The target is a CHAP domain-containing protein from Enterobacterales. Its binding site consists mostly of loops, with a short helical stretch alongside, and the binder is a helical miniprotein of 79 residues.

Target sequence: MAWDKHKAVEYARIHAGNSSQKRCAHFVSEAIRHGGAHIHNTPHAKDMASNLYAAGFRPVFGEPREGDIAVIQPIAGHPSGHTSIYDGHGTWYSDFKQYSMYPGAAWRNARPAYQLYRQD

Starting binder sequence: QRRLSAAEIARRYRAELERVRRQTGGSRDAMVRVYEKYEDLVERHLPARDRQGALRRMQRVLEENYAEAARRRRRRRQQ

Here is the predicted structure of the unmutated complex.
Amino acid sequence: MAWDKHKAVEYARIHAGNSSQKRCAHFVSEAIRHGGAHIHNTPHAKDMASNLYAAGFRPVFGEPREGDIAVIQPIAGHPSGHTSIYDGHGTWYSDFKQYSMYPGAAWRNARPAYQLYRQD
Amino acid sequence: QRRLSAAEIARRYRAELERVRRQTGGSRDAMVRVYEKYEDLVERHLPARDRQGALRRMQRVLEENYAEAARRRRRRRQQ
Repeated sequence: MAWDKHKAVEYARIHAGNSSQKRCAHFVSEAIRHGGAHIHNTPHAKDMASNLYAAGFRPVFGEPREGDIAVIQPIAGHPSGHTSIYDGHGTWYSDFKQYSMYPGAAWRNARPAYQLYRQD
Repeated sequence: QRRLSAAEIARRYRAELERVRRQTGGSRDAMVRVYEKYEDLVERHLPARDRQGALRRMQRVLEENYAEAARRRRRRRQQ
């Protein structure tokens, strides 16, 4: 039973909205399940690491690749953190389309800690 | 410093993005840096209620420039 990161990314691309709906953890978890990995839901992106591990993902370092999951720690005004899936070509999808891993100016300025997770 | 209007931000953004697309041959990284520069201006100059609409319009302009860059690249390959 192979994980299909291409299907997960395609699901994310098709279903990402125009702006944050404050549901990024649910959205990314759905995309991961659409790729065939079995992940449990959590309400907050900052808490996704244990669910990613249980689903077979492991932390990675260096350049992002298609299907990588970013988990970004909270900043002021965003206590749940943030999560997204990478398309391999510069775009990240959460519940909305992002043109960088950090989803906006507040995140880029604060540069909170993050970790990429991968399952090949 | 005087607050810029949404219209002035949009005008400057469109002009700079098109210029950078042309100057860099459609570099995605270069165009994203322009988008992010103007996103910062939106955050600084616009009231919260207007920011999402401005950002959506900026995103559409970015996607238009991605498409134009891709179209120009295809034409060069066919020549």

In the starting model, binder V32 and Y35 from the second helix join Q59, L62, E63 and Y66 from the third around target Y99. Binder E36, E39 and D40 form salt bridges with target R108, while binder R28 reaches target G90 and T91. All structures here are computed, and every statement about binding is a prediction drawn from them, with no measurement behind it. Each variant is compared with the template, the best design up to that point.

The first variant combines Y to F at position 35, E to V at position 36 and L to E at position 62. Its predicted affinity is much lower. In the template, binder Y35 and L62 rest against target Y99, and E36 engages target S100 and R108. The variant has no reliable bound structure. Losing a salt bridge and placing a charge beside an aromatic ring are both plausible causes.

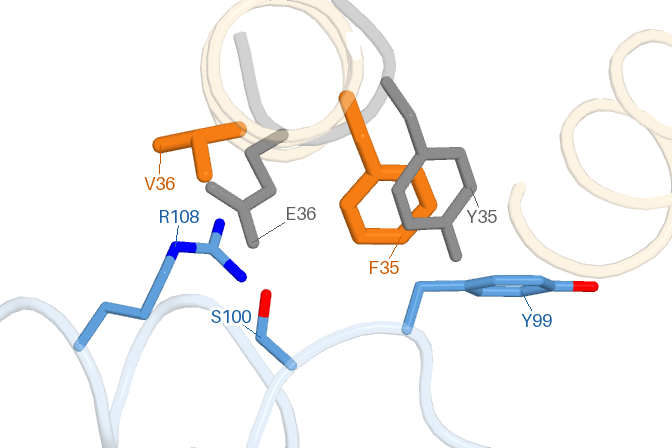
Replacements E to V at 36 and Y to F at 35, overlaid on the template pose near target Y99, S100 and R108, with old side chains gray, new ones orange and target residues blue. Only one of the repeated predictions is pictured each time, with dashes for its possible hydrogen bonds; the discussion ignores those that don't recur across predictions.

Replacing R to L at position 28, V to L at position 32 and L to W at position 62 greatly reduces predicted binding. Leucine cannot supply the hydrogen bonds that binder R28 makes to target T91 and the G90 backbone, and the larger residues at 32 and 62 may crowd target Y99. No dependable pose emerges to separate these effects.

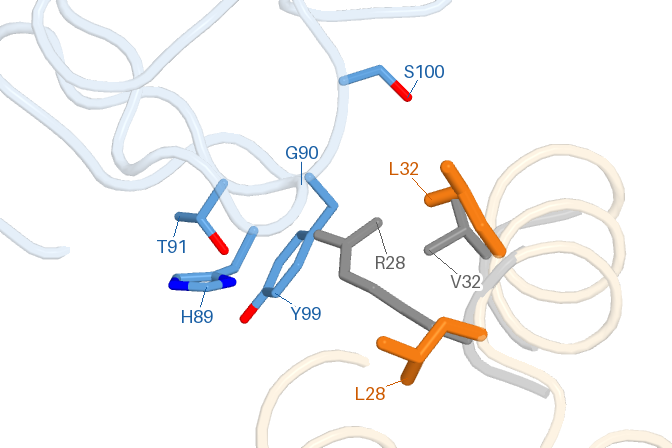
Replacements R to L at 28 and V to L at 32, overlaid on the template pose near target G90, T91 and Y99.

A variant with E to L at position 43 and R to L at position 56 scores below the template. Binder E43 only grazes target A105, and R56 lies against target N18. Leucines may be poorly suited to these peripheral positions, but the variant cannot be placed with confidence and the old contacts explain little.

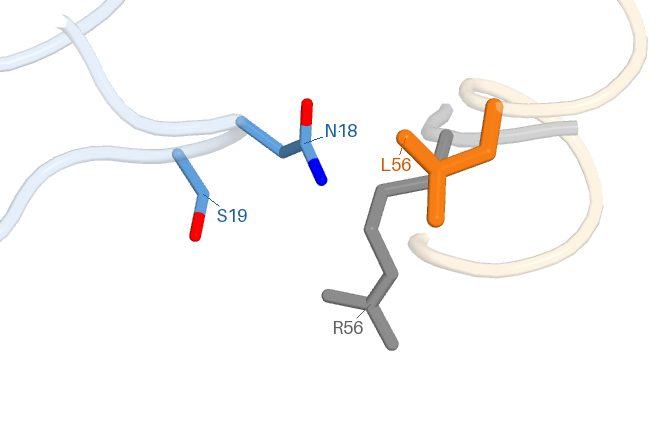
Replacement R to L at 56, with target N18 and S19.

Pairing R to L at position 28 with R to K at position 56 is expected to reduce affinity sharply. Lysine preserves the charge beside target N18, whereas leucine removes the hydrogen-bonding group at target G90 and T91. Position 28 is thus the likelier cause, although the binding mode is unresolved.

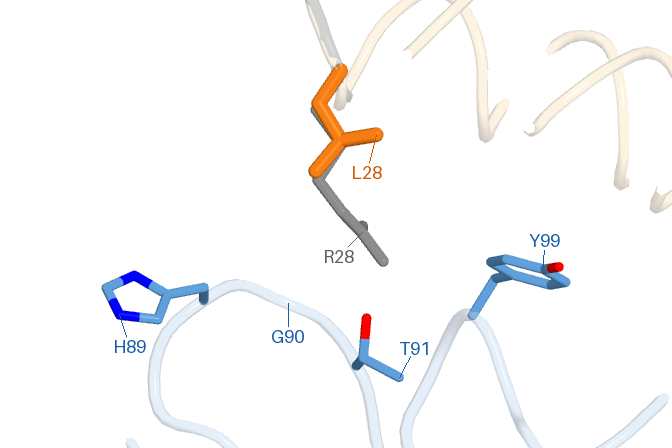
Replacement R to L at 28, overlaid on the template pose near target G90 and T91.

With L to N at position 62 alone, predicted affinity is far lower. Binder L62 offers a nonpolar surface to the ring of target Y99. Asparagine is similar in size but polar, and the lack of a credible pose suggests that this contact needs hydrophobic character.

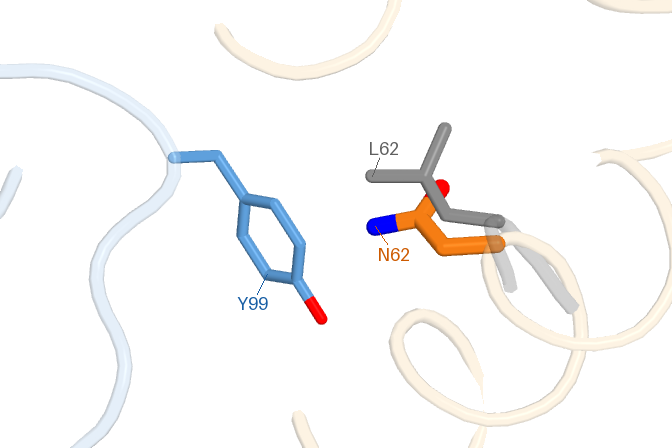
Replacement L to N at 62, overlaid on the template pose beside target Y99.

The combination of R to H at position 28 and Y to H at position 66 scores well below the template. Histidine is probably too short to reproduce the bonds from binder R28 to target G90 and T91, and it changes the ring that binder Y66 sets against target Y99. The modelled placement is uncertain, and neither replacement can be blamed individually.

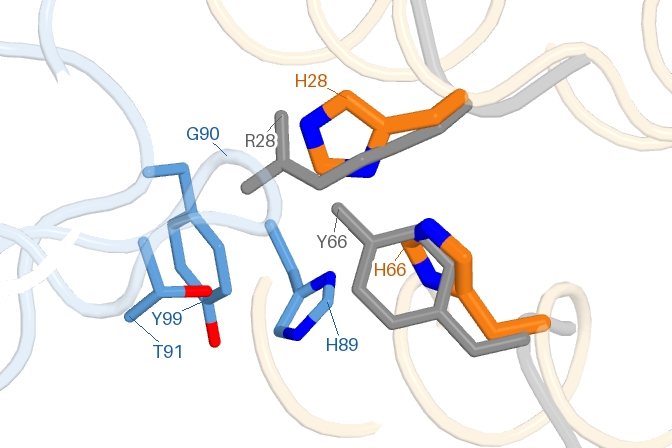
Replacements R to H at 28 and Y to H at 66, with target G90, T91 and Y99.

For Y to L at position 66, predicted binding is improved. Binder Y66 touches target Y99, yet the leucine has no persistent contact with the target, so the contacts do not account for the gain. An aromatic residue appears unnecessary here. This variant becomes the template.

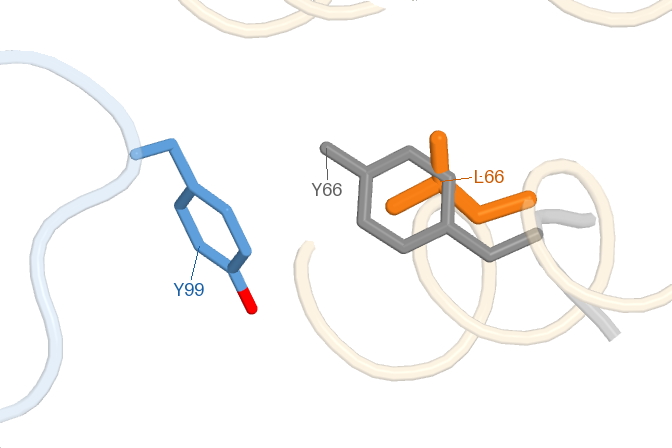
Replacement Y to L at 66, with target Y99.

Introducing E to W at position 36 and A to R at position 48 lowers predicted affinity substantially. Binder A48 has no regular target partner, whereas E36 hydrogen-bonds to target S100 and pairs with R108. The bulky, uncharged tryptophan is the more plausible cause, though no trustworthy pose is available to confirm it.

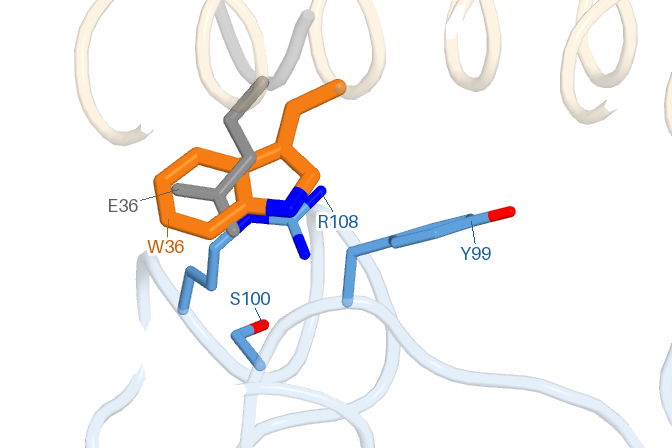
Replacement E to W at 36, with target Y99, S100 and R108.

After R to S at position 56, predicted binding is essentially unchanged. Binder R56 leans on target N18, and the short serine makes no lasting contact in its place. The arginine contact therefore seems to contribute little. The template is retained.

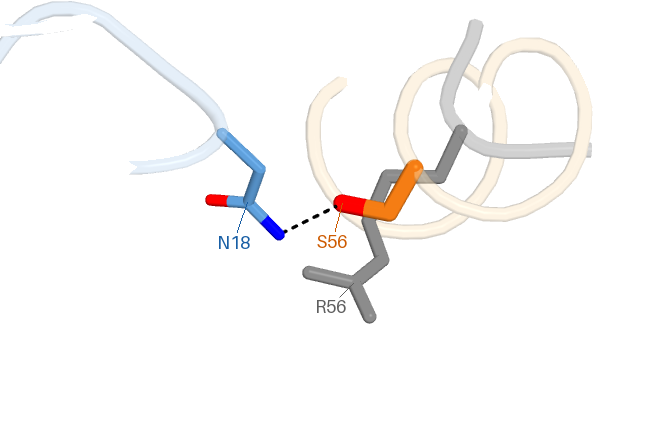
Replacement R to S at 56, with target N18.

A variant carrying R to P at position 28 and E to L at position 39 scores far below the template. Binder R28 bonds to target T91 and the backbones of G90 and Y99, but in the shifted pose the proline merely brushes the target's own E63. Binder L39 lies against target Y99 and R108 without the former salt bridge, and binder E36 loses its backbone hydrogen bond to R108. The new packing apparently cannot make up for these polar losses.

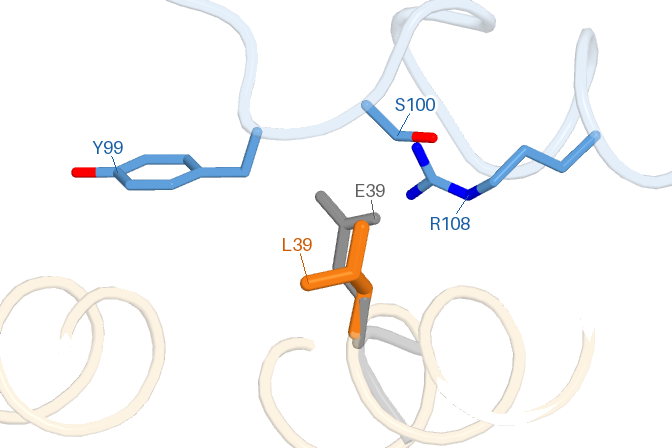
Replacement E to L at 39, with the old binder overlaid on the new pose near target Y99, S100 and R108.

The single replacement L to S at position 62 is expected to reduce affinity severely. Serine is both small and polar, so it would provide little of the cover that binder L62 gives target Y99. As with asparagine, no well-defined complex is obtained.

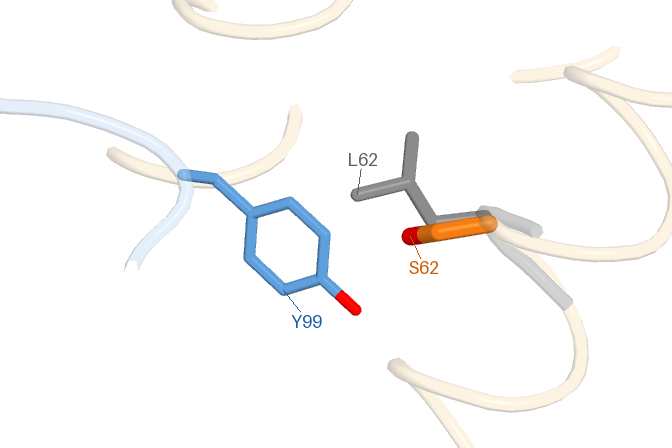
Replacement L to S at 62, overlaid on the template pose beside target Y99.

With Q to E at position 52 and Q to W at position 59, predicted binding is strongly reduced. In the current template, binder Q52 hydrogen-bonds to target S19, and Q59 makes only glancing contact with target N18 and Y99. Glutamate loses the amide donor and tryptophan may be too bulky, but without a reliable pose both explanations are tentative.

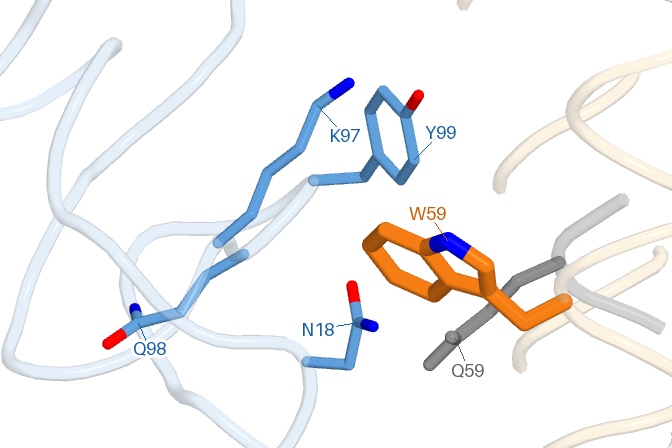
Replacement Q to W at 59, with target N18, K97 and Y99.

Making Q to R at position 59 together with E to D at position 63 gives a higher predicted affinity. Where glutamine scarcely reaches the target, binder R59 bonds to the N18 backbone, rests on Y99 and forms a further hydrogen bond to Y99 through its own backbone. Binder D63 preserves the salt bridge to target K97 and the contacts with Y99, and binder L66 now meets Y99 too. The ring seems more closely enclosed, although the two replacements cannot be credited separately. Both enter the template.

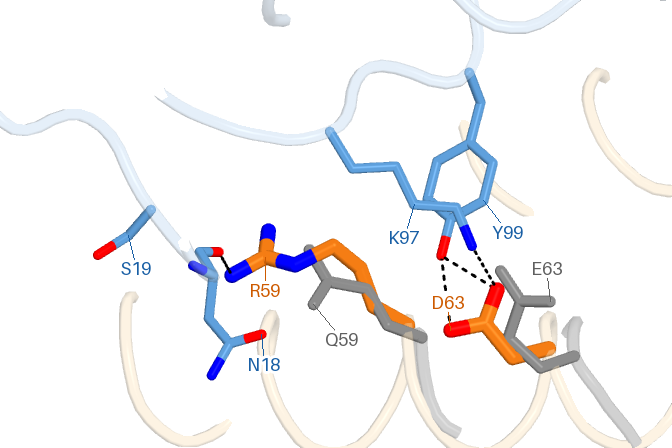
Replacements Q to R at 59 and E to D at 63, with target N18, K97 and Y99.

The set of R to P at position 28, V to T at position 32 and E to K at position 39 makes predicted affinity much lower. It removes the hydrogen-bonding side chain of binder R28, adds a hydroxyl where V32 meets target Y99, and reverses the charge facing target R108. Any of these could underlie the absence of a convincing pose.

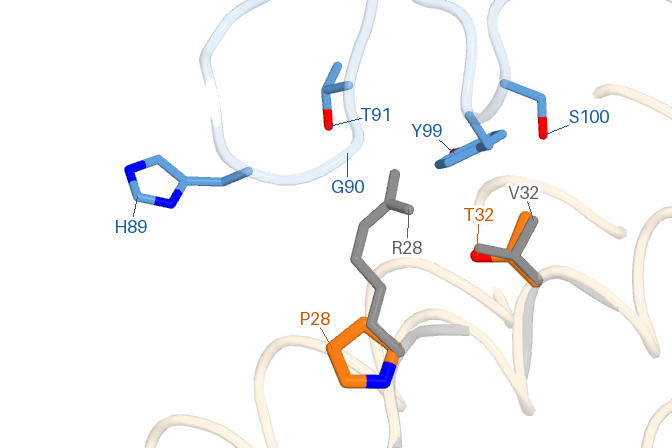
Replacements R to P at 28 and V to T at 32, overlaid on the template pose near target G90, T91 and Y99.

On its own, R to M at position 28 scores far below the template. Methionine still lies against target G90, but the hydrogen bonds to target T91 and the G90 and Y99 backbones disappear. Since packing survives, the value of arginine probably lies in its charged, hydrogen-donating tip, which is consistent with the leucine, histidine and proline variants.

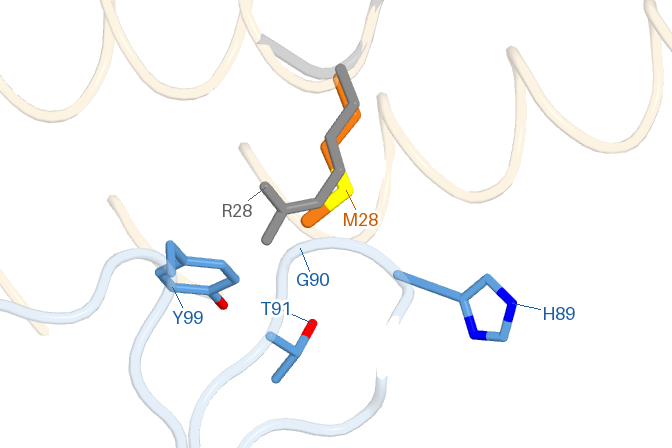
Replacement R to M at 28, with target G90, T91 and Y99.

Combining E to D at position 39, R to Q at position 56 and R to A at position 57 is expected to enhance affinity. Binder D39 keeps the salt bridge to target R108 and, while giving up contact with G104, gains a hydrogen bond to the A105 backbone, whose NH can suit a short acidic side chain. Binder Q56 bonds to target S19, where R56 no longer has a stable partner, and binder E43 settles against A105. Neither residue at position 57 engages the target consistently. The added hydrogen bonds may explain the gain, and all three replacements are carried forward.

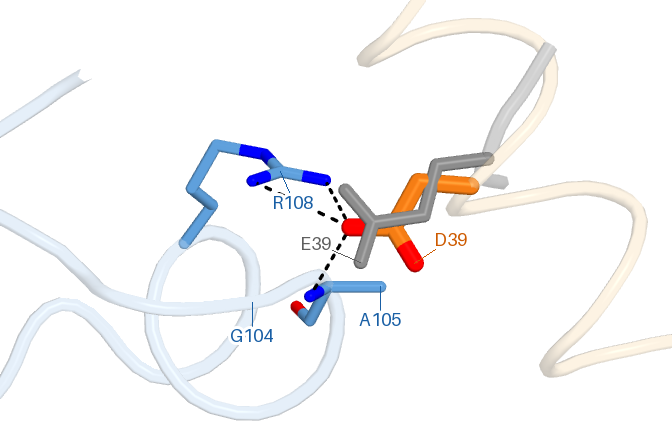
Replacement E to D at 39, with target G104, A105 and R108.

When D to R at position 39 follows, predicted binding is reduced. The arginine exchanges the contacts with target A105 and R108 for a hydrogen bond to the target P103 backbone, and the pose moves. Binder E43 and Q52 find new bonds to target S19 and N18, respectively. However, binder R28 loses its T91 bond and G90 packing, E36 loses S100, and binder R33 approaches the like charge of target R108. This isolated reversal supports a preference for an acid at 39.

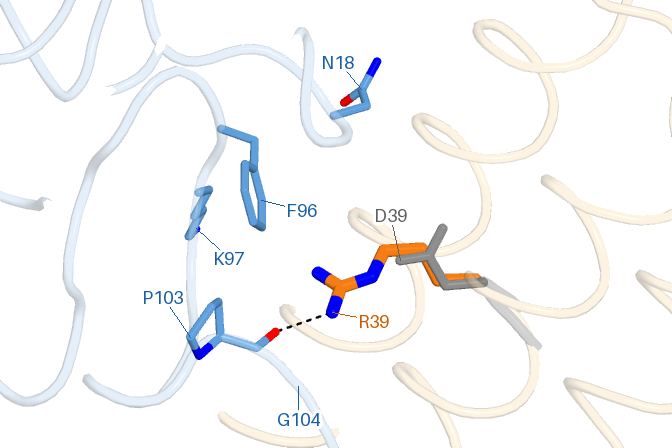
Replacement D to R at 39, with the old binder overlaid on the new pose near target P103 and G104.

A variant with L to Y at position 62 and L to V at position 66 has a far lower predicted affinity. Both binder leucines contact target Y99 in the template. Tyrosine may overfill the space, while valine is shorter and less favorable in a helix, but the pose is too uncertain to distinguish these possibilities.

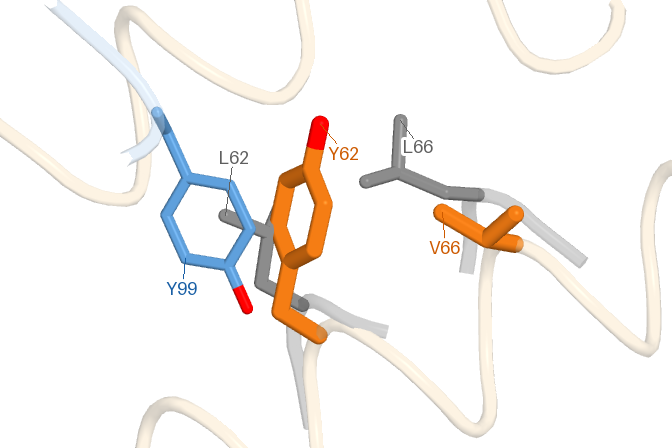
Replacements L to Y at 62 and L to V at 66, with target Y99.

The best design overall carries E to D at position 39, R to Q at 56, R to A at 57, Q to R at 59, E to D at 63 and Y to L at 66. Its interface is modelled with confidence, and its predicted affinity is far higher than that of the starting binder.

Final binder sequence: QRRLSAAEIARRYRAELERVRRQTGGSRDAMVRVYEKYDDLVERHLPARDRQGALQAMRRVLDENLAEAARRRRRRRQQ

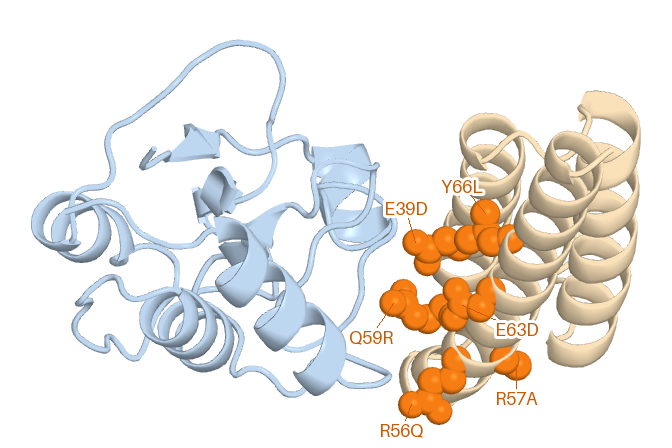
The final complex, with the target pale blue, the binder pale orange and side chains that differ from the start as orange spheres.

The predictions favor a binder that surrounds target Y99 with a largely nonpolar surface, here V32, Y35, L62 and L66. Leucine is preferred at 62, where polar replacements are predicted to be costly and larger aromatics appear only in poorly scoring combinations. Binder R59 extends this surface over target F96 and Y99 and, in the final model, bonds to the K97 backbone.

Around this center, the predictions favor arginine at 28 to bond with target T91 and the neighboring backbone, acids at 36 and 39 facing target R108, and an acid at 63 for target K97 and Y99. Binder Q52 and Q56 supply neutral polar contacts to target S19, although position 56 also tolerates serine. The clearest changes to avoid are removing the hydrogen-bonding tip at 28, making 62 polar and placing a positive charge at 39.